Student: The target is an HD domain-containing protein from an Actinomycetota bacterium, and the sequence may be only one domain of it. The binder is a nanobody of 126 residues. Here are the two chains.

Target: MSKISHLAKRFVLSLVPAQVQEIERQWVHSVLTPSEFDLWNKMMAQDRRHSVLVGRRFVKYRPSSNSSEIAGALLHDVGKSAARLGTLARVIATLVGSRTNRFRQYHDHEAIGAAMLRSIGSDEITIVMVEGSCVGELKNALNRADDI

Starting nanobody: QVQLVESGGGLVQAGGSLRLSCAASGNIRGFLIMGWYRQTPGSQRELVATIIMGERNSAGNTNYVDSVKGRFTISGDNAKNTVYLQMSSLKPEDTAVYYCNLARIPIADLKEYSYWGQGTQVTVSS

Predicted structure:
Amino acid sequence: MSKISHLAKRFVLSLVPAQVQEIERQWVHSVLTPSEFDLWNKMMAQDRRHSVLVGRRFVKYRPSSNSSEIAGALLHDVGKSAARLGTLARVIATLVGSRTNRFRQYHDHEAIGAAMLRSIGSDEITIVMVEGSCVGELKNALNRADDI
Amino acid sequence: QVQLVESGGGLVQAGGSLRLSCAASGNIRGFLIMGWYRQTPGSQRELVATIIMGERNSAGNTNYVDSVKGRFTISGDNAKNTVYLQMSSLKPEDTAVYYCNLARIPIADLKEYSYWGQGTQVTVSS
Repeated sequence: MSKISHLAKRFVLSLVPAQVQEIERQWVHSVLTPSEFDLWNKMMAQDRRHSVLVGRRFVKYRPSSNSSEIAGALLHDVGKSAARLGTLARVIATLVGSRTNRFRQYHDHEAIGAAMLRSIGSDEITIVMVEGSCVGELKNALNRADDI
Repeated sequence: QVQLVESGGGLVQAGGSLRLSCAASGNIRGFLIMGWYRQTPGSQRELVATIIMGERNSAGNTNYVDSVKGRFTISGDNAKNTVYLQMSSLKPEDTAVYYCNLARIPIADLKEYSYWGQGTQVTVSS
């Protein structure tokens, strides 16, 4: 690969803003359902910024992706944000676990996120991406997008 | 691969109207951010109008440069992946090459994910 590409990459990374820009927020709003957007807005600002970076990379690696798939990339960490929200995260984790599996709950943010999305009626492909149970090219694209 | 086919440019008298069209074809899936930019010789390409063409939520977030607000209207046909620019009350200063743009990501400076048409000339005579 070219040495010019390396320099351009470093320059572009230095321009990435610390917060989600309004045009990026509008993009997220257009991709997500209203209920999904409400969840995304409740995430910590750092997690919202990360989700946008992952979503942008996901589109790069899977140019044919539809809105449900992009939503899965944008919301893949929503369960982590719920866990950090305390009371809400504990309520959802209890409902998901049903059997007080505290060790599993601390290490299974994917199940928490999937349950949150099921509760608001998200598309199945979005849920399975967040759950970590998708396979094939979809799984590969998500993993690459998240490998920051 | 994505191709953009622009049409509708030409010569028109001041006060007249033109309608530009841009049809996107190729491997296009999901929502699109489409729009029009224009350029005069010796200047940088400038935004004219954009529209978000979504699948799941209401599309239609539009943005216009101030100099065309109230005179130009951007619209889209999601089924055809086509964007239109209705230009009314044209002025000589609207003379430029108009370029169609398609992106899947909101940041236009990400050249890897942005496609451009070849441009169509709009000339407004007094």

What does the target offer at the site?

Tutor: Mostly helical surface: one stretch from Ile23 to Phe37 and another from Arg56 to Ala71, joined by loop residues Gln21, Leu32, Thr33 and Asp123. Greasy side chains such as Ile23, Trp27, Val31 and Val59 sit among acidic ones (Glu24, Glu36, Asp123) and basic ones (Arg56, Lys60). The structures and the outcomes of every substitution discussed here are computed with a structural model, not measured in an experiment; they are likely, but unverified. Numbering runs straight along each chain, not by an antibody scheme.

Student: Start with CDR1 of the nanobody. What happens with Ile33Val?

Tutor: Ile33 only grazes the target's Trp27. The variant is inferior by the score, so the starting design stays the reference. The model gives no reliable placement for Val33, and so slight a contact doesn't explain the loss.

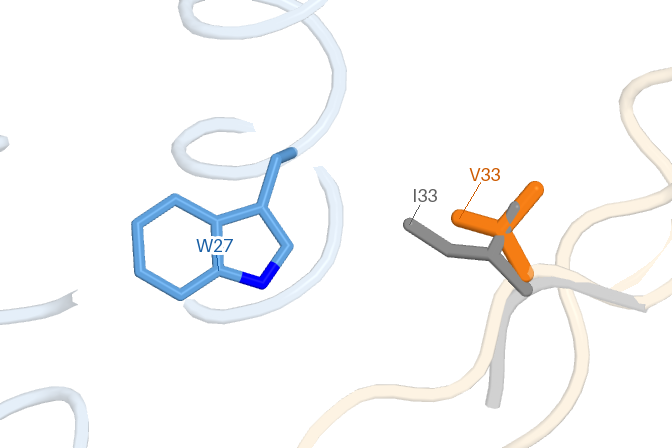
Close-up of Ile33Val laid onto the reference pose, with the old side chain in gray, the new one in orange and the target's Trp27 in blue. Dashes in these pictures mark polar contacts in a single prediction; some don't hold up in repeat predictions, and the text doesn't count them.

Student: In CDR2, what about Glu55Gln, which swaps an acid for its neutral counterpart?

Tutor: Glu55 lies at the edge, lightly brushing the target's Asn66 and Ser67. The substitution is predicted to make binding worse, and the reference is unchanged. Where Gln55 would settle is uncertain, and the old contacts are too faint to account for the result.

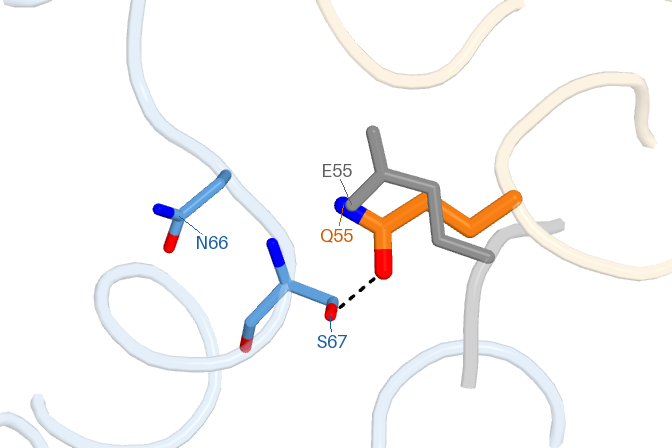
Close-up of Glu55Gln with the target's Asn66 and Ser67.

Student: Now three together: Asn57Tyr + Ile107Phe + Tyr113Phe.

Tutor: In CDR2, the Asn57 side chain hydrogen-bonds to the backbone of the target's His29. In CDR3, Ile107 lightly meets Glu24 and Arg56, while Tyr113 packs against Lys60. The trio is computed to be unfavorable, so the reference holds. No dependable new contacts emerge. Tyr57 is much bulkier than Asn and may crowd the site, but the three changes can't be told apart.

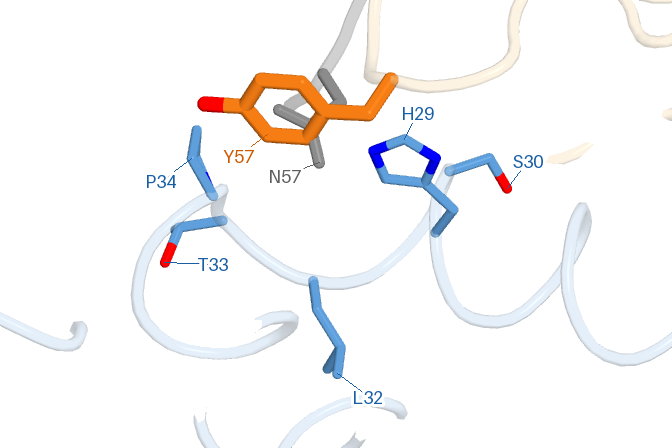
Close-up of Asn57Tyr with the target's His29, Ser30, Leu32, Thr33 and Pro34.

Student: And Gly30Ile + Ile52Thr + Arg56Ile?

Tutor: Gly30, in CDR1, has slight contact with the target's Ser65 and Asn66. Ile52, in CDR2, packs on Ser30. The nanobody's Arg56, also in CDR2, does far more: it forms salt bridges with Glu36 and Asp123, hydrogen-bonds to the backbone of Val31 and Ser67, and packs on Ser67. This combination is expected to hurt binding, and the reference stays. The variant's pose is unclear, but an uncharged Ile56 can't form those salt bridges. That probably matters, though the other two substitutions may share the blame.

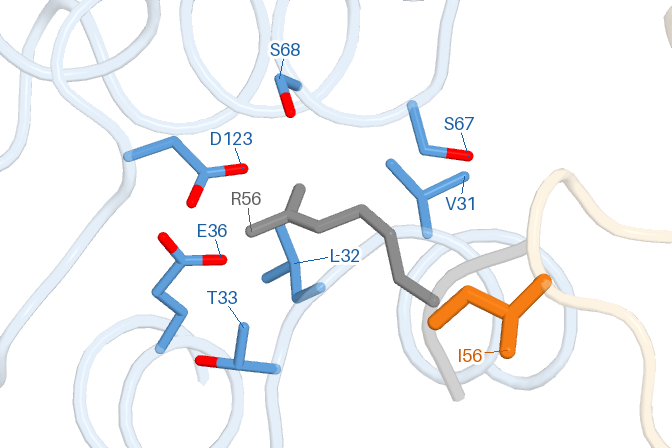
Close-up of Arg56Ile laid onto the reference pose, with the target's Val31, Leu32, Thr33, Glu36, Ser67, Ser68 and Asp123.

Student: Back in CDR1, what does Phe31Asp do on its own?

Tutor: Phe31 packs against the target's Trp27, Val31 and Ile70, a greasy patch. The variant is predicted to bind worse, leaving the reference in place. Asp31 has no settled position in the model. The likely reason is that a small, charged side chain suits such a patch poorly.

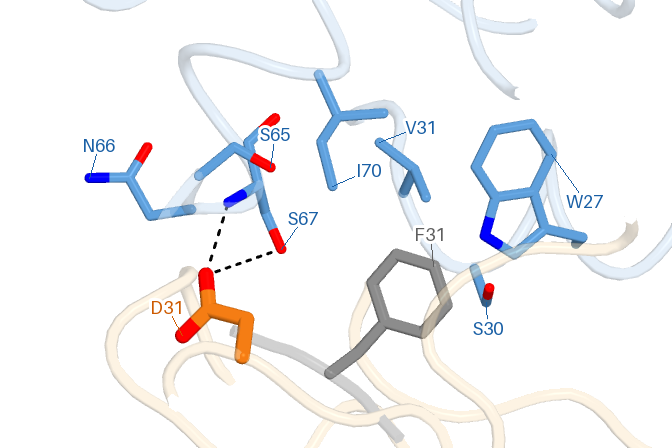
Close-up of Phe31Asp with the target's Trp27, Ser30, Val31, Ser65, Asn66, Ser67 and Ile70.

Student: What about Arg29Leu + Arg56Gln, which removes two positive charges?

Tutor: Arg29, in CDR1, packs on the target's Ser64, and the nanobody's Arg56 has the salt bridges and hydrogen bonds already described. By the score this pair is inferior, and the reference does not move. The new contacts can't be read with confidence. Gln56 is polar but neutral, so the salt bridges to Glu36 and Asp123 should be lost; how much Arg29Leu adds is unknown.

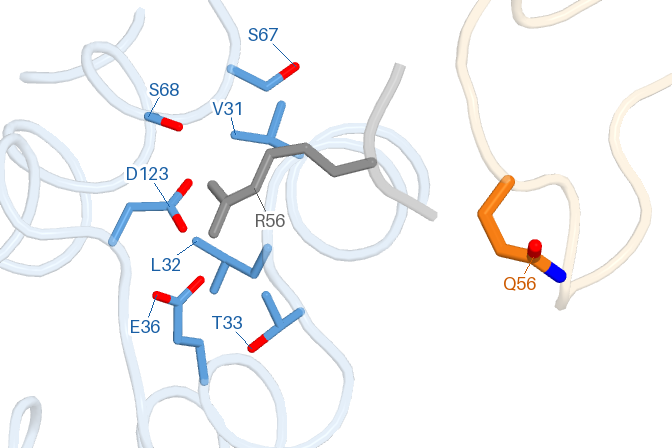
Close-up of Arg56Gln laid onto the reference pose, with the target's Val31, Leu32, Thr33, Glu36, Ser67, Ser68 and Asp123.

Student: Could Phe31His + Arg104Asn work?

Tutor: Phe31 still covers Trp27, Val31 and Ile70. Arg104, in CDR3, packs on the target's Val59 and Pro63. Its side chain hydrogen-bonds to Ser65 and to the backbone of Pro63, and its own backbone bonds to Trp27. The double substitution is computed to be unfavorable and is not carried forward. The model leaves the new side chains unresolved. His is more polar than Phe, and Asn is shorter than Arg and uncharged, so either change could contribute.

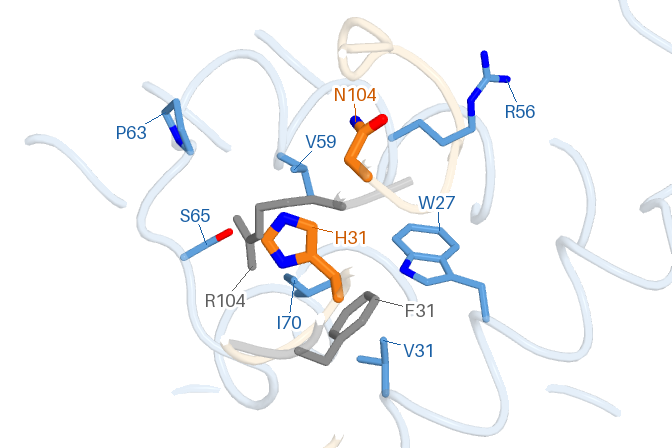
Close-up of Phe31His + Arg104Asn laid onto the reference pose, with the target's Trp27, Val31, Arg56, Val59, Pro63, Ser65 and Ile70.

Student: Then Phe31Trp, which keeps an aromatic ring in the same greasy patch?

Tutor: The old contacts are the same three: Trp27, Val31 and Ile70. Even so, the substitution is expected to hurt, and the reference keeps Phe31. No firm placement is available for Trp31. Its greater size may be the problem, since its aromatic character is retained.

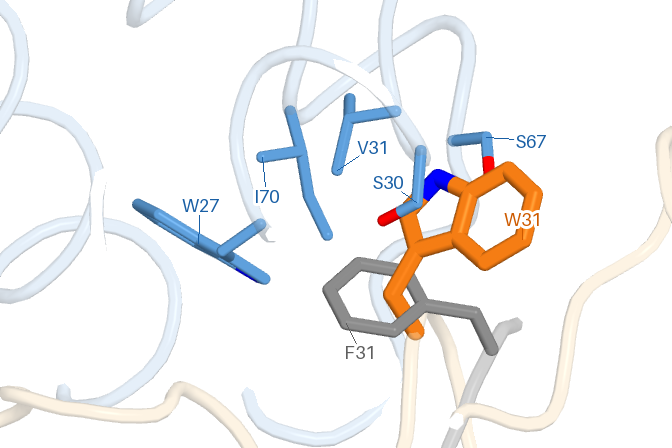
Close-up of Phe31Trp laid onto the reference pose, with the target's Trp27, Ser30, Val31, Ser67 and Ile70.

Student: Next, Arg29Asn + Asn57Lys.

Tutor: In the reference, Arg29 packs on the target's Ser64, and the Asn57 side chain hydrogen-bonds to the His29 backbone. The variant is predicted to bind worse, so the reference remains. What replaces those contacts is unclear. Lys57 is longer than Asn and charged, which may not suit the spot, but the pair can't be separated.

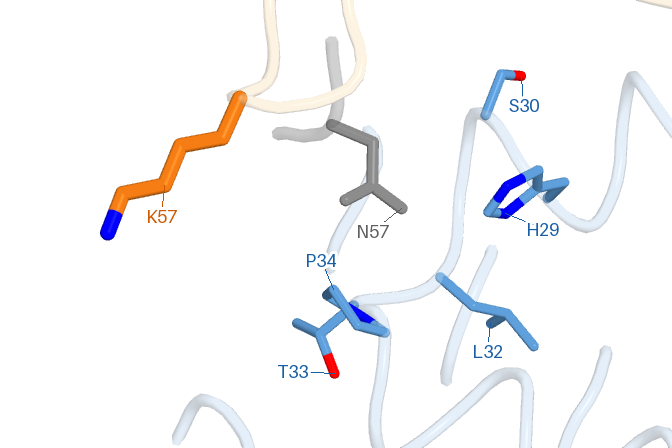
Close-up of Asn57Lys with the target's His29, Ser30, Leu32, Thr33 and Pro34.

Student: How about Leu32Asn + Ala108Val, one in CDR1 and one in CDR3?

Tutor: Neither old residue has a lasting contact with the target. Together the substitutions are superior by the score, and this variant becomes the new reference. The pose shifts: Val108 packs on the target's Glu24, and the nanobody's Glu112 gains a salt bridge with the target's Arg56. Arg29 loses Ser64 and Tyr113 loses Lys60, while Asn32 still touches nothing steadily. Val's larger side chain may help it reach the surface, but the gain belongs to the pair.

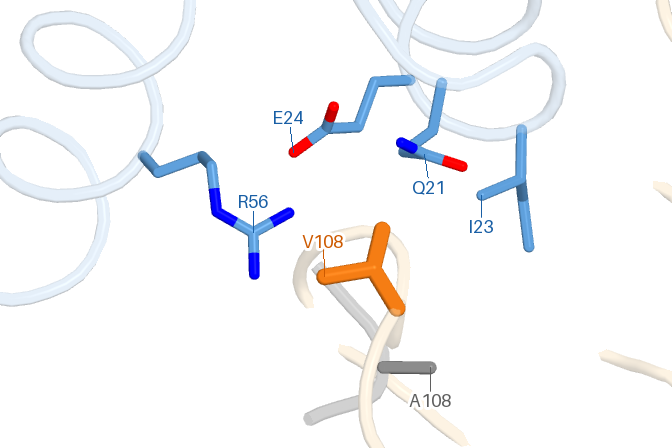
Close-up of Ala108Val, with the old binder laid onto the new pose and the target's Gln21, Ile23, Glu24 and Arg56.

Student: On that new reference, what about Ile52Leu + Arg56Tyr?

Tutor: In the shifted pose, Ile52 packs on the target's Gln26 and Ser30, and the nanobody's Arg56 hydrogen-bonds to the backbone of Val31. The variant is predicted to bind far worse, and the reference stands. The model can't place the new pair convincingly. Tyr56 lacks Arg's positive charge, a plausible factor, although Ile52Leu is not ruled out.

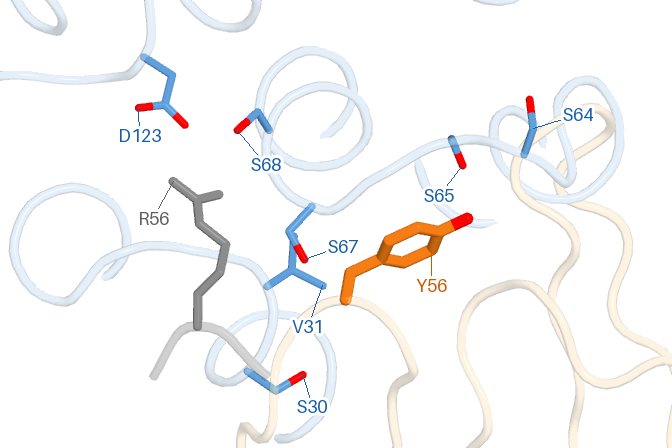
Close-up of Arg56Tyr laid onto the reference pose, with the target's Ser30, Val31, Ser64, Ser65, Ser67, Ser68 and Asp123.

Student: Does Asn57Gly, a single substitution, tell us more about that position?

Tutor: Yes. Asn57 now packs on the target's His29 and Pro34 as well as hydrogen-bonding to the His29 backbone. Taking the side chain away is computed to be strongly unfavorable, so Asn57 stays in the reference. No reliable pose exists for the variant, but Gly has no side chain to make that bond or that packing, which likely explains much of the loss.

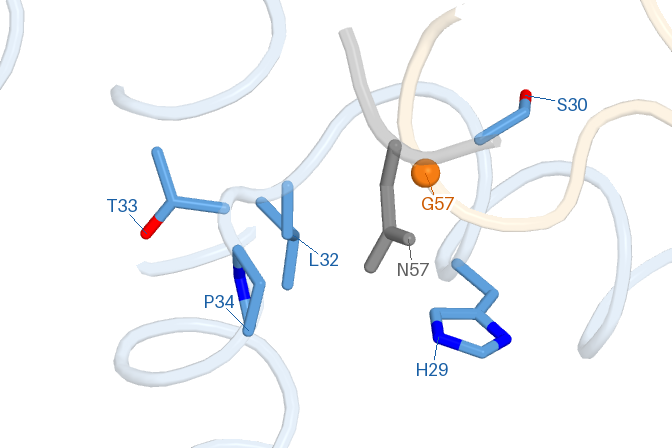
Close-up of Asn57Gly with the target's His29, Ser30, Leu32, Thr33 and Pro34.

Student: What about position 55 again, this time as Glu55Ser?

Tutor: In this reference Glu55 has no stable contact with the target. The substitution is expected to help, and the variant becomes the reference. Ser55 packs on the target's Ser30, perhaps because it is small. Lost charge alone is a weak explanation, since Gln55 is neutral too and did worse, though against an earlier reference.

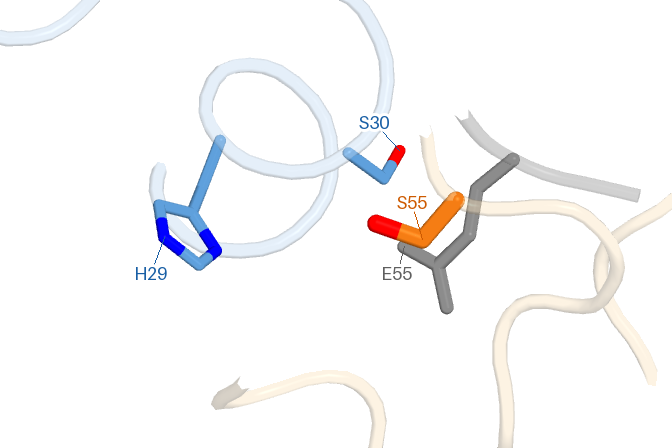
Close-up of Glu55Ser with the target's His29 and Ser30.

Student: And three in CDR3: Ile105Gly + Ile107Gln + Glu112Asp?

Tutor: Ile105 packs on the target's Trp27, Arg56 and Val59, Ile107 lightly touches Ile23, and Glu112 holds its salt bridge with the target's Arg56. The variant is far inferior by the score, and the reference is kept. Its new contacts are undetermined. Gly105 removes a greasy side chain from a partly greasy surface, a likely cost, but the trio hides each share.

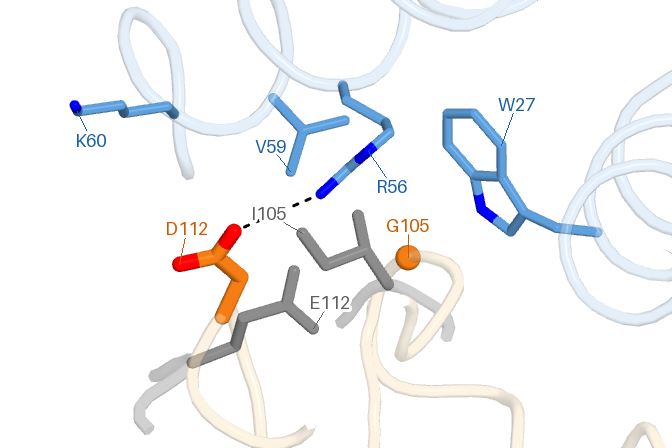
Close-up of Ile105Gly + Glu112Asp with the target's Trp27, Arg56, Val59 and Lys60.

Student: Then Ile28Leu + Ala103Lys + Ile105Thr?

Tutor: Ile28 and Ala103 make no lasting contact, while Ile105 packs on Trp27, Arg56 and Val59 of the target. The combination is predicted to bind better and becomes the reference. The pose shifts again: Thr105 packs on Ile23, and Phe31 gains Ile23, Gln26 and Trp27. In exchange, Ile52 loses Trp27 and Ser30, and the backbone of the nanobody's Thr62 loses a hydrogen bond to Gln26. Leu28 and Lys103 still have no steady contact. Phe31's added greasy packing may help, but no single substitution can claim the result.

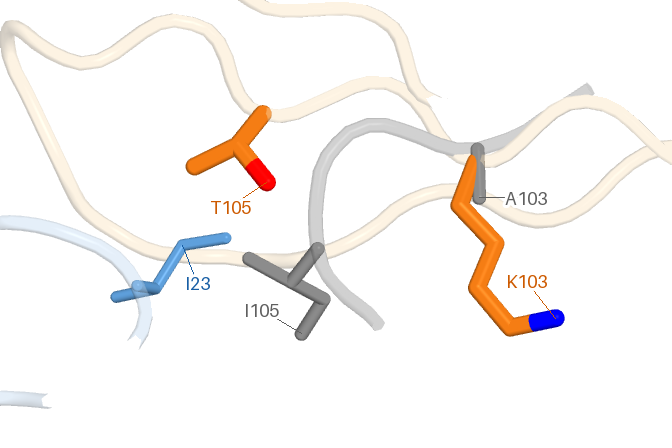
Close-up of Ile105Thr + Ala103Lys, with the old binder laid onto the new pose and the target's Ile23.

Student: With Phe31 so well placed, what of Phe31Arg + Ile107Trp?

Tutor: Phe31 packs on the target's Ile23, Gln26, Trp27 and Ser30. Ile107 packs on Trp27 and Arg56, and its backbone hydrogen-bonds to Arg56. This pair is expected to hurt badly, and the reference is unchanged. Neither new side chain has a trustworthy position. A charged Arg31 probably sits poorly against Ile23 and Trp27, but Trp107 is also much larger than Ile.

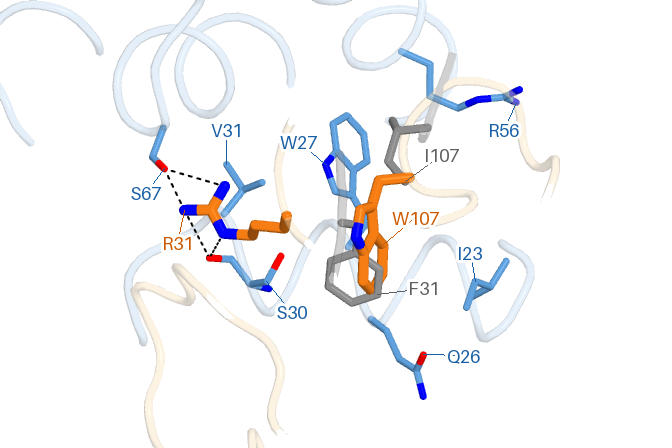
Close-up of Phe31Arg + Ile107Trp with the target's Ile23, Gln26, Trp27, Ser30, Val31, Arg56 and Ser67.

Student: And Pro106Asn, also in CDR3?

Tutor: Pro106 packed on Ile23, Glu24 and Trp27 in the starting pose, but in this reference it has no steady contact. The substitution is computed to be favorable, so Asn106 joins the reference. Asn106 touches nothing steadily either; the visible gain is next door, where Ile107 now also packs on the target's Val59. The contacts hint at an indirect effect without really explaining it.

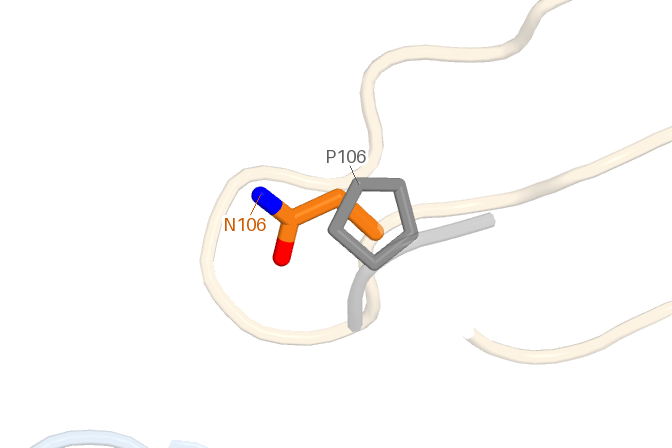
Close-up of Pro106Asn, where no target residue is close enough to be drawn.

Student: So which sequence is best overall?

Tutor: The one carrying Pro106Asn on top of the earlier accepted substitutions. It is predicted to bind far better than the starting design, with a confidently modelled interface.

Best design: QVQLVESGGGLVQAGGSLRLSCAASGNLRGFNIMGWYRQTPGSQRELVATIIMGSRNSAGNTNYVDSVKGRFTISGDNAKNTVYLQMSSLKPEDTAVYYCNLKRTNIVDLKEYSYWGQGTQVTVSS

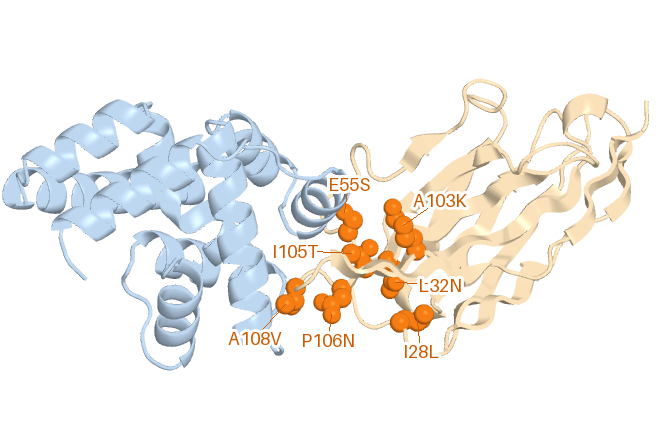
The whole final complex, with the target in pale blue, the binder in pale orange, and side chains that differ from the start as orange spheres.

Student: What, then, does this target want from a binder?

Tutor: The predictions favor Phe at position 31, against the target's Ile23, Gln26, Trp27 and Ser30. Asp and Trp each do worse there alone, and His and Arg do worse in company, so charge and extra bulk are both best avoided.

At 56 they favor Arg, which in the best design bridges to Glu36 and Asp123 and hydrogen-bonds to the Val31 backbone. Ile, Gln and Tyr all lose, though never tried alone. At 57 they favor Asn, which contacts His29, Thr33 and Pro34. Gly alone is far worse, and Tyr and Lys fail in combinations.

Position 55 seems to suit a small Ser beside the target's Ser30. In CDR3, Ile107 meets Trp27, Arg56 and Val59, and Phe, Gln and Trp there appear only in losing combinations. Thr105 and Val108 arrive in winning combinations, so their own shares stay open. In short, the predictions favor keeping the greasy, positive and polar anchors at 31, 56 and 57, and making changes around them.